The target is a DUF7344 domain-containing protein from Halorussus.

Target sequence: MADHSTEPPTDDSARVDAVFGAVSNPRRRYALYYLSDRGATDVETLSTVVAGWARTRADPSAVVTPEDREDVRVSLHHTHLPRLEREGFVRYDRETGEVELAEMPDLLETVLTRSLDQRRRETGPGSRRSSDWHDSKTDDAP

Starting binder sequence: SSEERRRRIIEEIEKLEEKFEEEAEENAGNPDFDYGEEIDQLYILKAIFEIAEETGDEIIEEKIEKFLKALAN

A model of the two together, with the target as the first chain:
């Protein structure tokens, strides 16, 4: 049908920018994944979870150190949680350390859900490529 | 034009995926190289593009192209 046809474009562009901004950084992205599952947490727990995901993604045998957690906590406290709060995606109480998921736009929720689904498809036995996301791909000789 | 843009996006995502795979092979055993973030970026791009295809949302497609152009530089 018509592509949403007659409405002014500016608010939609800003909302898309906010979603890209939110998921473009690994620490923000992992925080949102966790909050989407839990609804609420505290910054200390979140720091541990985010550090764990970042560390074990690169090396499954890696051990998260106290320094890893502190680096994540500093960036969440000073940069990432304030940014997510400014966009309206979380509420962060700096005094108590409580972090709560706020109203997440449908686009952001769908992006988070589907990116996890892409990950599951990619991590099947021996996969090095996304084979399921695009079935019309042809094997081509250049 | 909209179909041409989607084809460009698919081609660019596939080129980026091949580039990341080559970098991962070249950096195998390098503890300072984190291939995982590049893979996560691909998961995000594929998810957003699937949404754009389903909705026909040209704003999302335009933002994808802008993002891909920034990654290429």
């Amino acid at each position: 049908m018509a592509d949403h046809s007659t409405e002014p474009p500016t608010d939609d562009s800003a909302r898309v920018d906010a979603v890209f901004g939110a998921v473009s950084n690994p620490r923000r992205r992992y925080a949102l994944y966790y909050l989407s599952d839990r609804g609420a947490t505290d910054v200390e727990t979140l720091s541990t979870v985010v550090a764990g995901w970042a560390r074990t993604r690169a090396d499954p045998s890696a051990v998260v150190t106290p320094e890893d957690r502190e680096d994540v906590r500093v960036s969440l406290h000073h940069t990432h949680l304030p940014r997510l709060e400014r966009e309206g995606f979380v509420r962060y109480d700096r005094e108590t350390g409580e972090v709560e998921l706020a109203e997440m736009p449908d686009l952001l929720e769908t992006v988070l859900t589907r990116s996890l689904d892409q990950r599951r498809r990619e991590t099947g036995p021996g996969s090095r490529r996304s084979s399921d996301w695009h079935d019309s791909k042809t094997d081509d000789a250049p | 034009s909209s179909e041409e843009r989607r084809r460009r996006i698919i081609e660019e995502i596939e080129k980026l995926e091949e580039k990341f795979e080559e970098e991962a092979e070249e950096n195998a055993g390098n503890p300072d190289f984190d291939y995982g973030e590049e893979i996560d970026q691909l998961y995000i791009l594929k998810a957003i593009f699937e949404i754009a295809e389903e909705t026909g949302d040209e704003i999302i497609e335009e933002k994808i192209e802008k993002f891909l152009k920034a990654l290429a530089n």

Nothing here is measured in the lab: every structure is predicted, and every outcome is judged from the computed interface.

The first variant carries D40M, in the binder's second helix. Asp40 forms salt bridges with the target's Arg29, Arg57 and Arg119 and a hydrogen bond to its Tyr30. Following the replacement, the complex is predicted to be less stable than with the starting design, which remains the incumbent. Met40 merely rests against Arg119. A carboxylate suits a cluster of arginines, and an uncharged side chain presumably leaves them without a counter-charge.

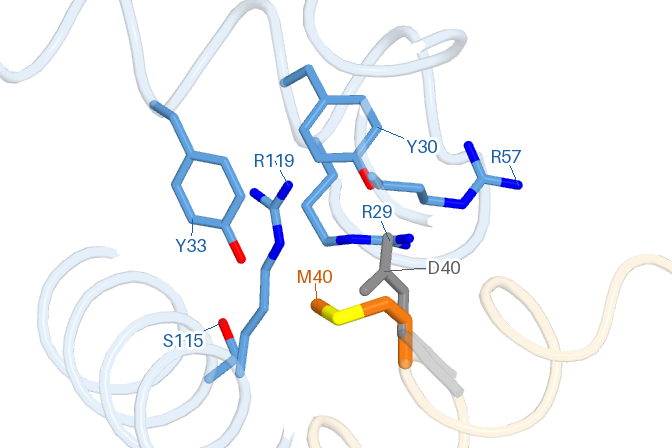
D40M, with the old side chain in gray, the new one in orange and target residues, including Arg29, Tyr30, Arg57 and Arg119, in blue. Here and below, any dashes link polar atoms that lie close in one sampled model; the text counts only contacts that most of the models share.

Next come I51N and G56R together. Ile51, further along the same helix, packs against the target's Leu107, Thr110, Val111 and Arg114, while Gly56 sits in a loop without a steady contact. The model says the pair greatly weakens the interface, and it is dropped. No reliable pose emerges, so there are no new contacts to read. A polar amide on a largely hydrophobic patch is a plausible cause, but the loop may also need glycine's flexibility.

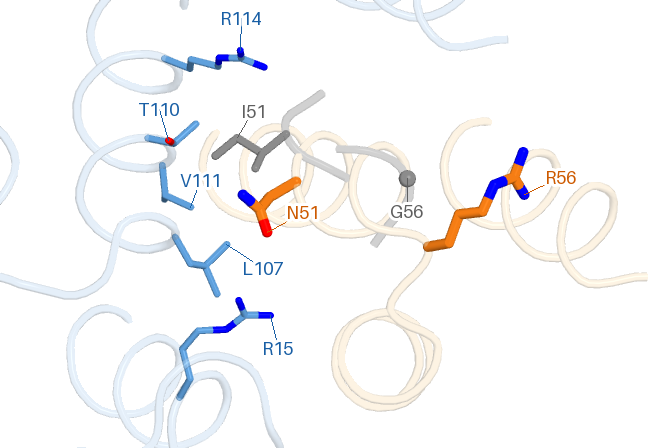
I51N and G56R, with the target's Leu107, Thr110, Val111 and Arg114.

I48L changes a second-helix residue that lies against the target's Phe20 and Val111. In terms of predicted binding, this variant is superior and becomes the incumbent. Leu48 keeps the same partners, and elsewhere binder Lys63 and Phe67 actually lose packing against the target's Ser13 and Phe20, respectively. The contacts therefore don't explain the gain. Leucine may fit the hydrophobic surface better, and it generally favors a helix more than isoleucine does.

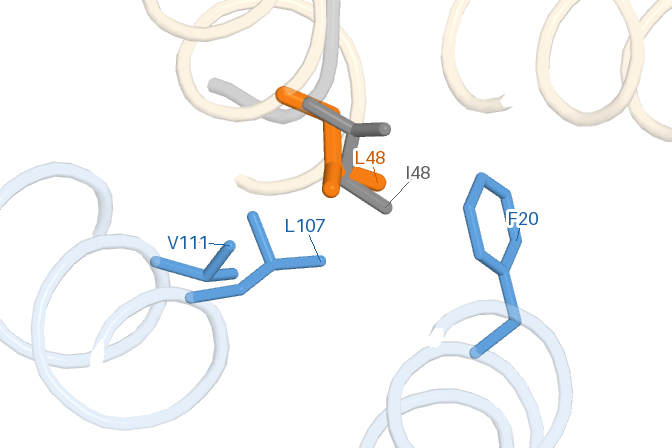
I48L beside the target's Phe20, Leu107 and Val111.

Q41N shortens a second-helix glutamine that has no persistent contact with the target. It is a predicted loss for binding and is not kept. Asn41 does form a hydrogen bond to the target's Arg29, and binder Phe67 returns to the target's Phe20, so the contacts alone would suggest the opposite. Asparagine's poorer helix propensity may outweigh the new bond.

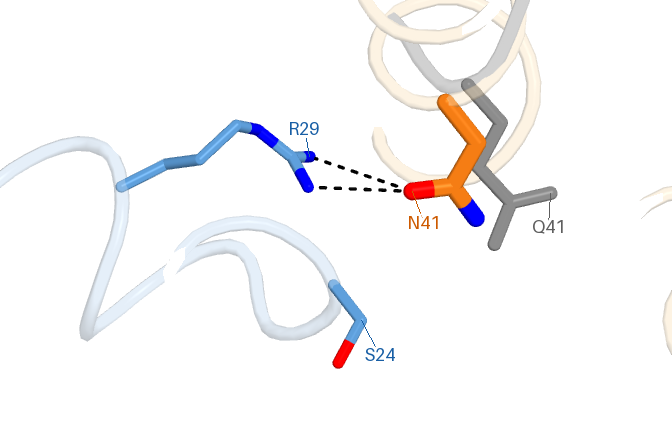
Q41N near the target's Ser24 and Arg29.

The next variant combines D40Y and K46L. Binder Asp40 pairs with the target's arginine cluster, and Lys46, on the same helix, packs against the target's Gln118 and Trp133. The result is probably a much worse binder, by the model's estimate, and the incumbent stays. Tyr40 lies against the target's Arg29, Tyr30, Tyr33 and Arg119 and hydrogen-bonds to the last, but the salt bridges are gone. Leu46 retains only Gln118, and the binder's Ile10 and Ile13 let go of the target's His134 and Trp133. Losing the charge at 40 fits the methionine result, though either replacement could contribute.

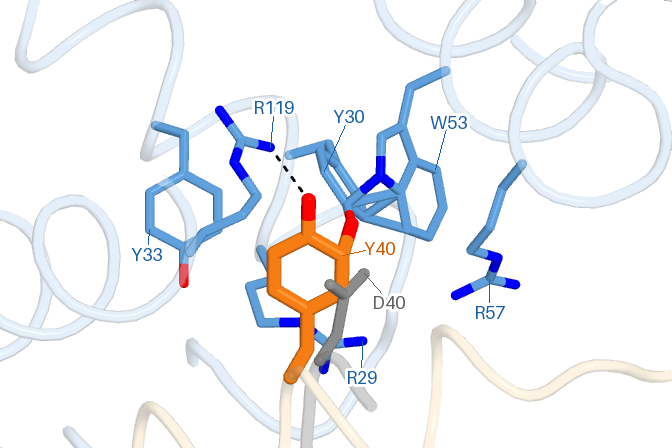
D40Y among the target's Arg29, Tyr30, Tyr33, Arg57 and Arg119.

E50D trims a second-helix glutamate that hydrogen-bonds to the target's Trp133. The modelled complex is about as stable as before, and the incumbent keeps its glutamate. Asp50 preserves the hydrogen bond and also packs against the tryptophan. Either length of acidic side chain seems able to serve here.

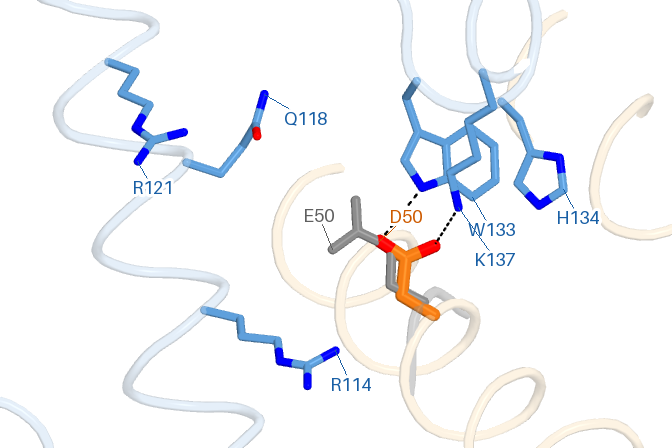
E50D with the target's Gln118, Arg121, Trp133 and His134.

D57S removes a charge from the loop between the binder's second and third helices, where Asp57 makes no steady target contact. The model finds the interface essentially intact, and the incumbent is unchanged. Ser57 also stays clear of the target, which probably explains why the charge matters so little.

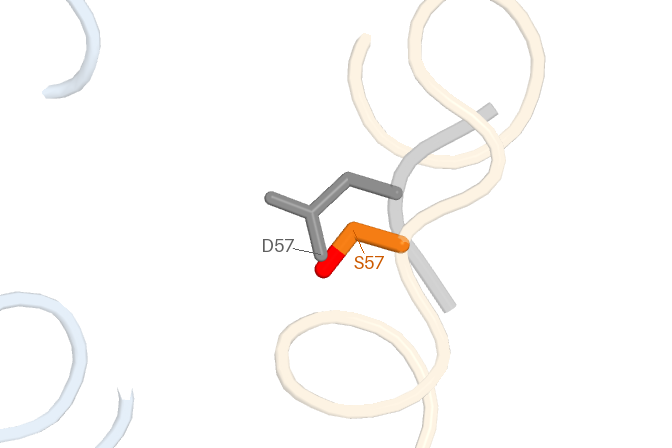
D57S, with no target residue close enough to be drawn.

Y43L replaces a second-helix aromatic ring that lies across the target's Ser115, Gln118, Arg119 and Glu122. Predicted binding is on par with the incumbent's, and the replacement is not adopted. Leu43 reaches only Gln118 and Arg119, and binder Lys46 loses its packing against Gln118. Despite its broad footprint, the tyrosine apparently contributes little on this polar surface.

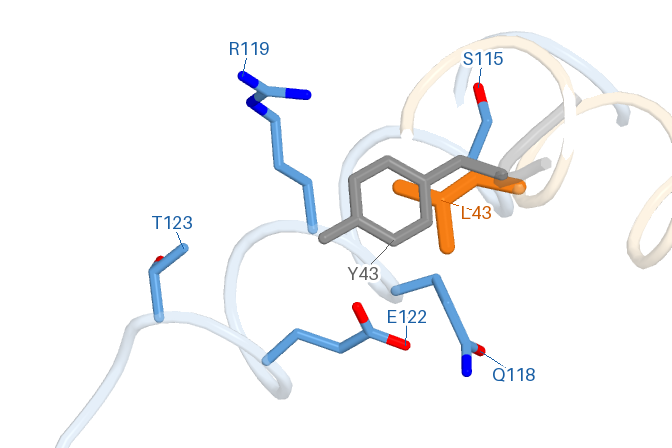
Y43L facing the target's Ser115, Gln118, Arg119 and Glu122.

G36L and L48V follow as a pair. Gly36, early in the binder's second helix, only grazes the target's Arg57, while Leu48 packs against its Phe20 and Val111. The combination is a computed loss for binding and is set aside. Leu36 now leans on Arg57 and Val48 keeps the old partners, but the binder's Ile59 and Ile60 lose the target's Val16, and its Ile64 loses Phe20. A smaller residue at 48 might unsettle the neighboring third helix, although the added bulk at 36 could equally be responsible.

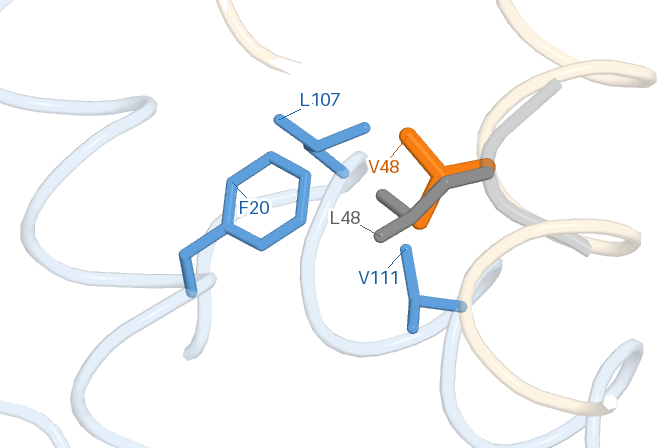
L48V beside the target's Phe20, Leu107 and Val111.

D57S returns, now with K63R. Binder Asp57 is still out of contact, whereas Lys63, in the third helix, hydrogen-bonds to the target's Ser13, packs against Val16 and Phe20, and forms a salt bridge with Asp17. The prediction is for a better binder, and both replacements pass into the new incumbent. Arg63 keeps the packing and the salt bridge, though not the Ser13 bond in this model. Binder Ile60 gains the target's Phe20, while binder Asp34 loses the target's Arg57 and Ile44 loses Val111. Since D57S alone was neutral, K63R is the likelier source of the gain, perhaps because the broad guanidinium group pairs well with aspartate.

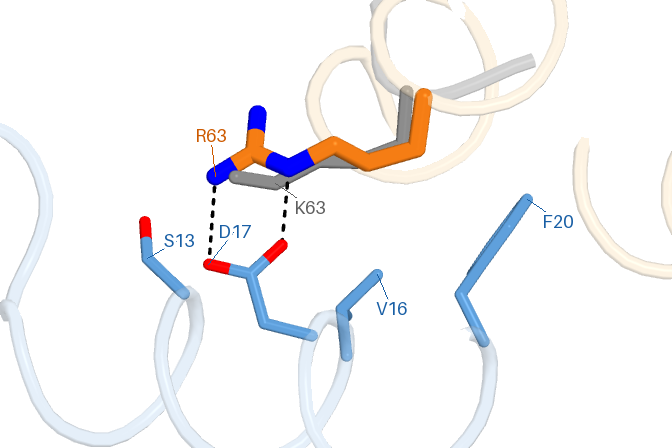
K63R with the target's Ser13, Val16, Asp17 and Phe20.

E37L concerns a second-helix glutamate that packs against the target's Pro26 and forms salt bridges with its Arg29 and Arg57. With this replacement the predicted complex is less stable, so Glu37 stays. Leu37 touches Pro26 and Ala54 and makes a backbone hydrogen bond to Arg29, but it cannot pair with a charge. As at position 40, hydrophobic contact seems a poor substitute for an acid beside these arginines.

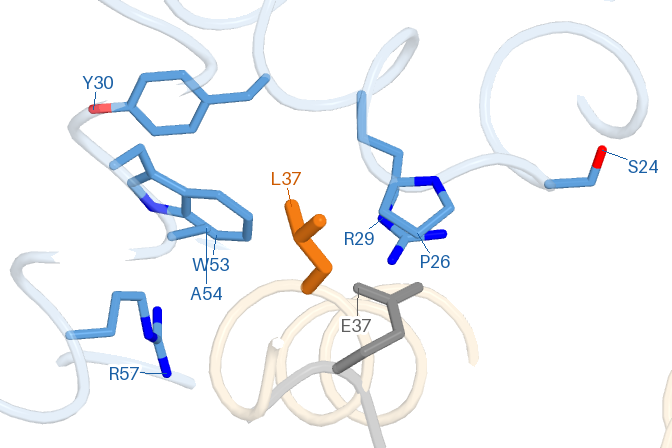
E37L with the target's Pro26, Arg29, Ala54 and Arg57.

I59A cuts back a third-helix side chain that covers the target's Asp12, Ser13 and Val16. According to the model this weakens the interface, and it is not carried forward. Ala59 touches only the target's Asp11, and the neighboring binder residue Ile60 comes off Phe20. A methyl group is probably too small to cover Val16 and hold this end of the helix in place.

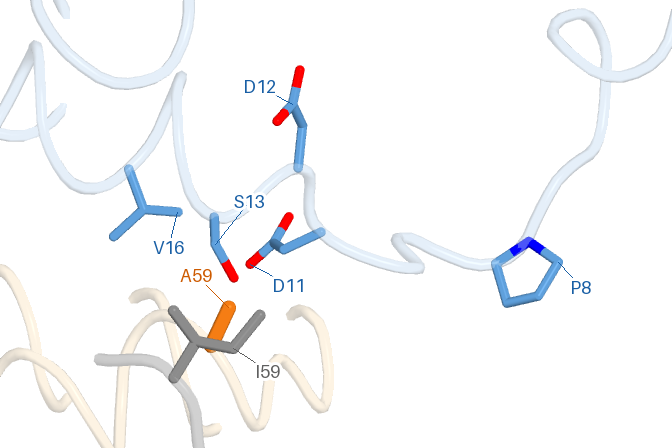
I59A near the target's Asp11, Asp12, Ser13 and Val16.

E54Y changes the glutamate at the far end of the binder's second helix, which forms a salt bridge with the target's Arg114. The variant is expected to bind less well than the incumbent and is discarded. Tyr54 finds no lasting contact at all, so the likely cost is an ion pair given up with nothing in return.

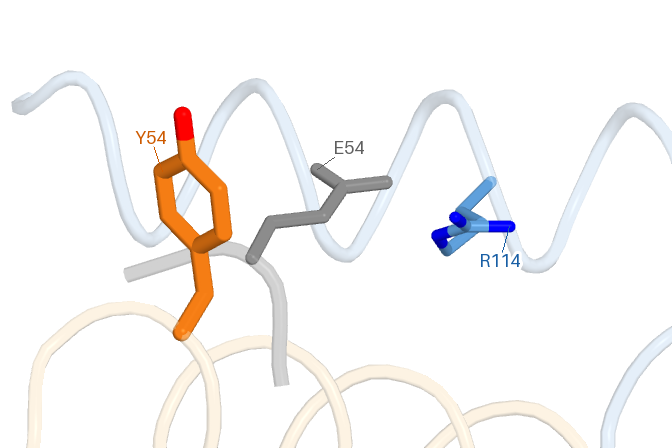
E54Y and the target's Arg114.

L48V is now paired with I51M. Binder Leu48 sits on the target's Phe20 and Val111, and Ile51 on its Leu107, Thr110 and Val111. Together the replacements are a large predicted loss for binding, and neither is kept. Val48 holds the same partners, but Met51 no longer reaches Val111, and the binder's Ile60 and Ile64 both leave Phe20. Both variants containing Val48 loosen the third helix's packing, which is suggestive, but valine is never tested alone. Flexible methionine may also fill this patch less snugly than isoleucine.

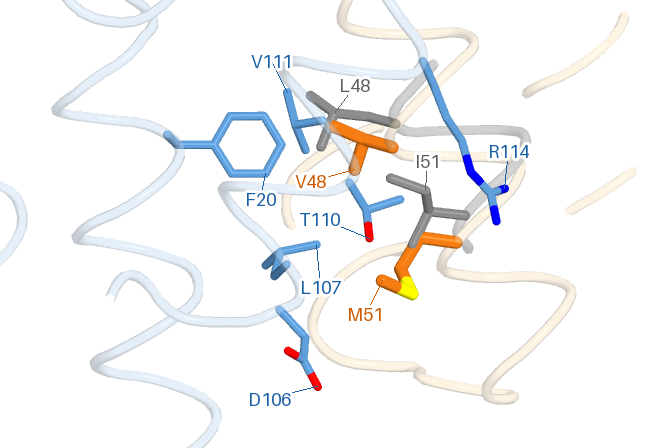
I51M and L48V against the target's Phe20, Leu107, Thr110 and Val111.

I39L and Y43A change successive turns of the binder's second helix. Ile39 has no stable target contact, and Tyr43 spans the target's Ser115, Gln118, Arg119 and Glu122. The model rates this variant a better binder, and it takes over as the incumbent. Leu39 packs against the target's Arg129, while Ala43 just brushes Ser115, Gln118 and Arg119. Binder Gln41 gains a hydrogen bond to the backbone of the target's Ser24, though binder Glu50 loses a salt bridge with Arg121 and Ile60 loses Phe20. Removing the ring may let the helix settle differently, but leucine at 43 was neutral, and the credit cannot be divided between the two replacements.

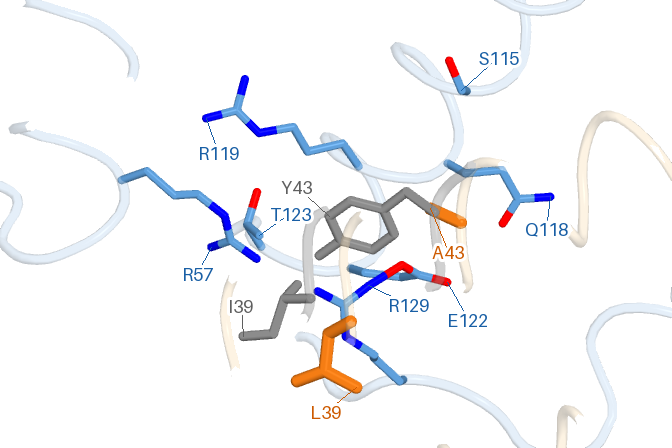
Y43A and I39L with the target's Ser115, Gln118, Arg119, Glu122 and Arg129.

E21R is combined with G36L. Glu21, in the binder's first helix, lies against the target's Arg129, and Gly36 now makes a backbone hydrogen bond to the target's Arg57. The computed complex is less stable, and the incumbent stands. Arg21 makes no steady contact, possibly because Arg129 repels it. Leu36 keeps the backbone bond and adds packing on Arg57, and binder Ala43 packs more closely, but the binder's Gln41 and Phe67 both lose the target's Ser24. G36L has appeared in two weaker variants, each time with another plausible culprit.

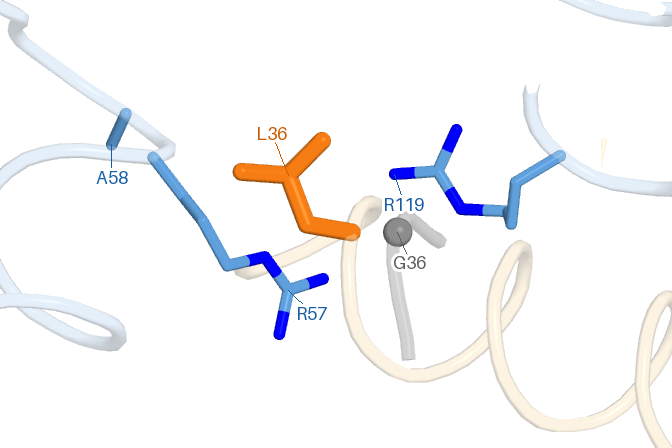
G36L with the target's Arg57, Ala58 and Arg119.

F33R alters the loop before the binder's second helix, where Phe33 has no consistent contact with the target. The model leaves the interface about as strong as it was, and the replacement is not taken up. Arg33 does not engage the target either. Binder Ala43 gains packing on the target's Arg119 and Gln41 loses its bond to Ser24, with little apparent net effect.

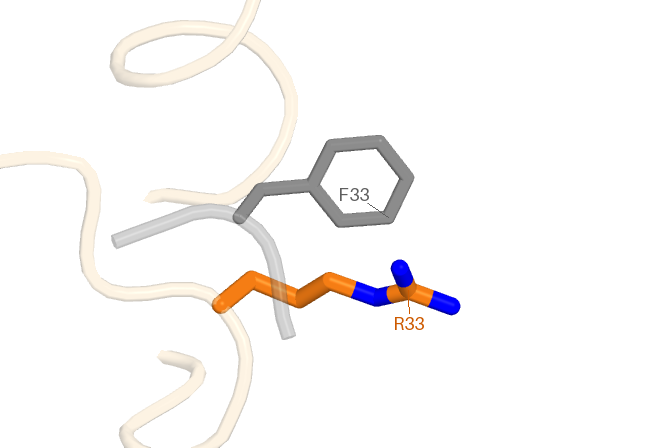
F33R, with the old binder laid onto the new pose and no target residue close enough to be drawn.

The best design overall carries I39L, Y43A, I48L, D57S and K63R. Its interface is confidently modelled, and it is predicted to bind far better than the starting design.

Final binder sequence: SSEERRRRIIEEIEKLEEKFEEEAEENAGNPDFDYGEELDQLAILKALFEIAEETGSEIIEERIEKFLKALAN

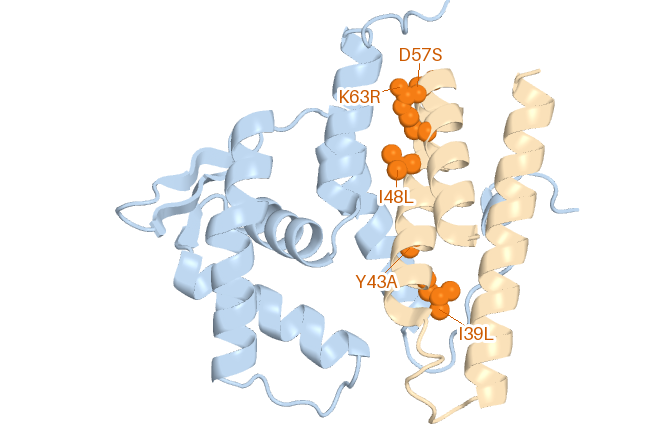
The whole final complex, with the target in pale blue, the binder in pale orange and the side chains that differ from the start as orange spheres.

For this target, the predictions favor a hydrophobic center bordered by complementary charges. The binder's second and third helices cover the target's Val16, Phe20, Leu107 and Val111. Leucine is preferred to isoleucine at binder position 48, and isoleucine to alanine at 59. Isoleucine is also the safest choice at 51, since variants with asparagine or methionine there, like those with valine at 48, are predicted to be weaker, although always alongside another replacement. Binder Ile44, Ile60, Ile64 and Phe67 extend this packing, and Ile10, Ile13 and Phe49 meet the target's Trp133 and His134, but none of these is varied.

Around that center, the model favors acids at binder positions 37 and 40, facing the target's Arg29 and Arg57, and at 54, facing Arg114. It also appears to prefer arginine at 63, opposite the target's Asp17. Position 43 needs no large side chain, with alanine favored in combination with Leu39, and glutamine is preferred to asparagine at 41. Position 50 accepts either acid, and loop positions 33 and 57 tolerate the changes tried. The main things to avoid, on these predictions, are thinning the hydrophobic center and trading a salt bridge for a hydrophobic or aromatic side chain, even one that touches more of the target.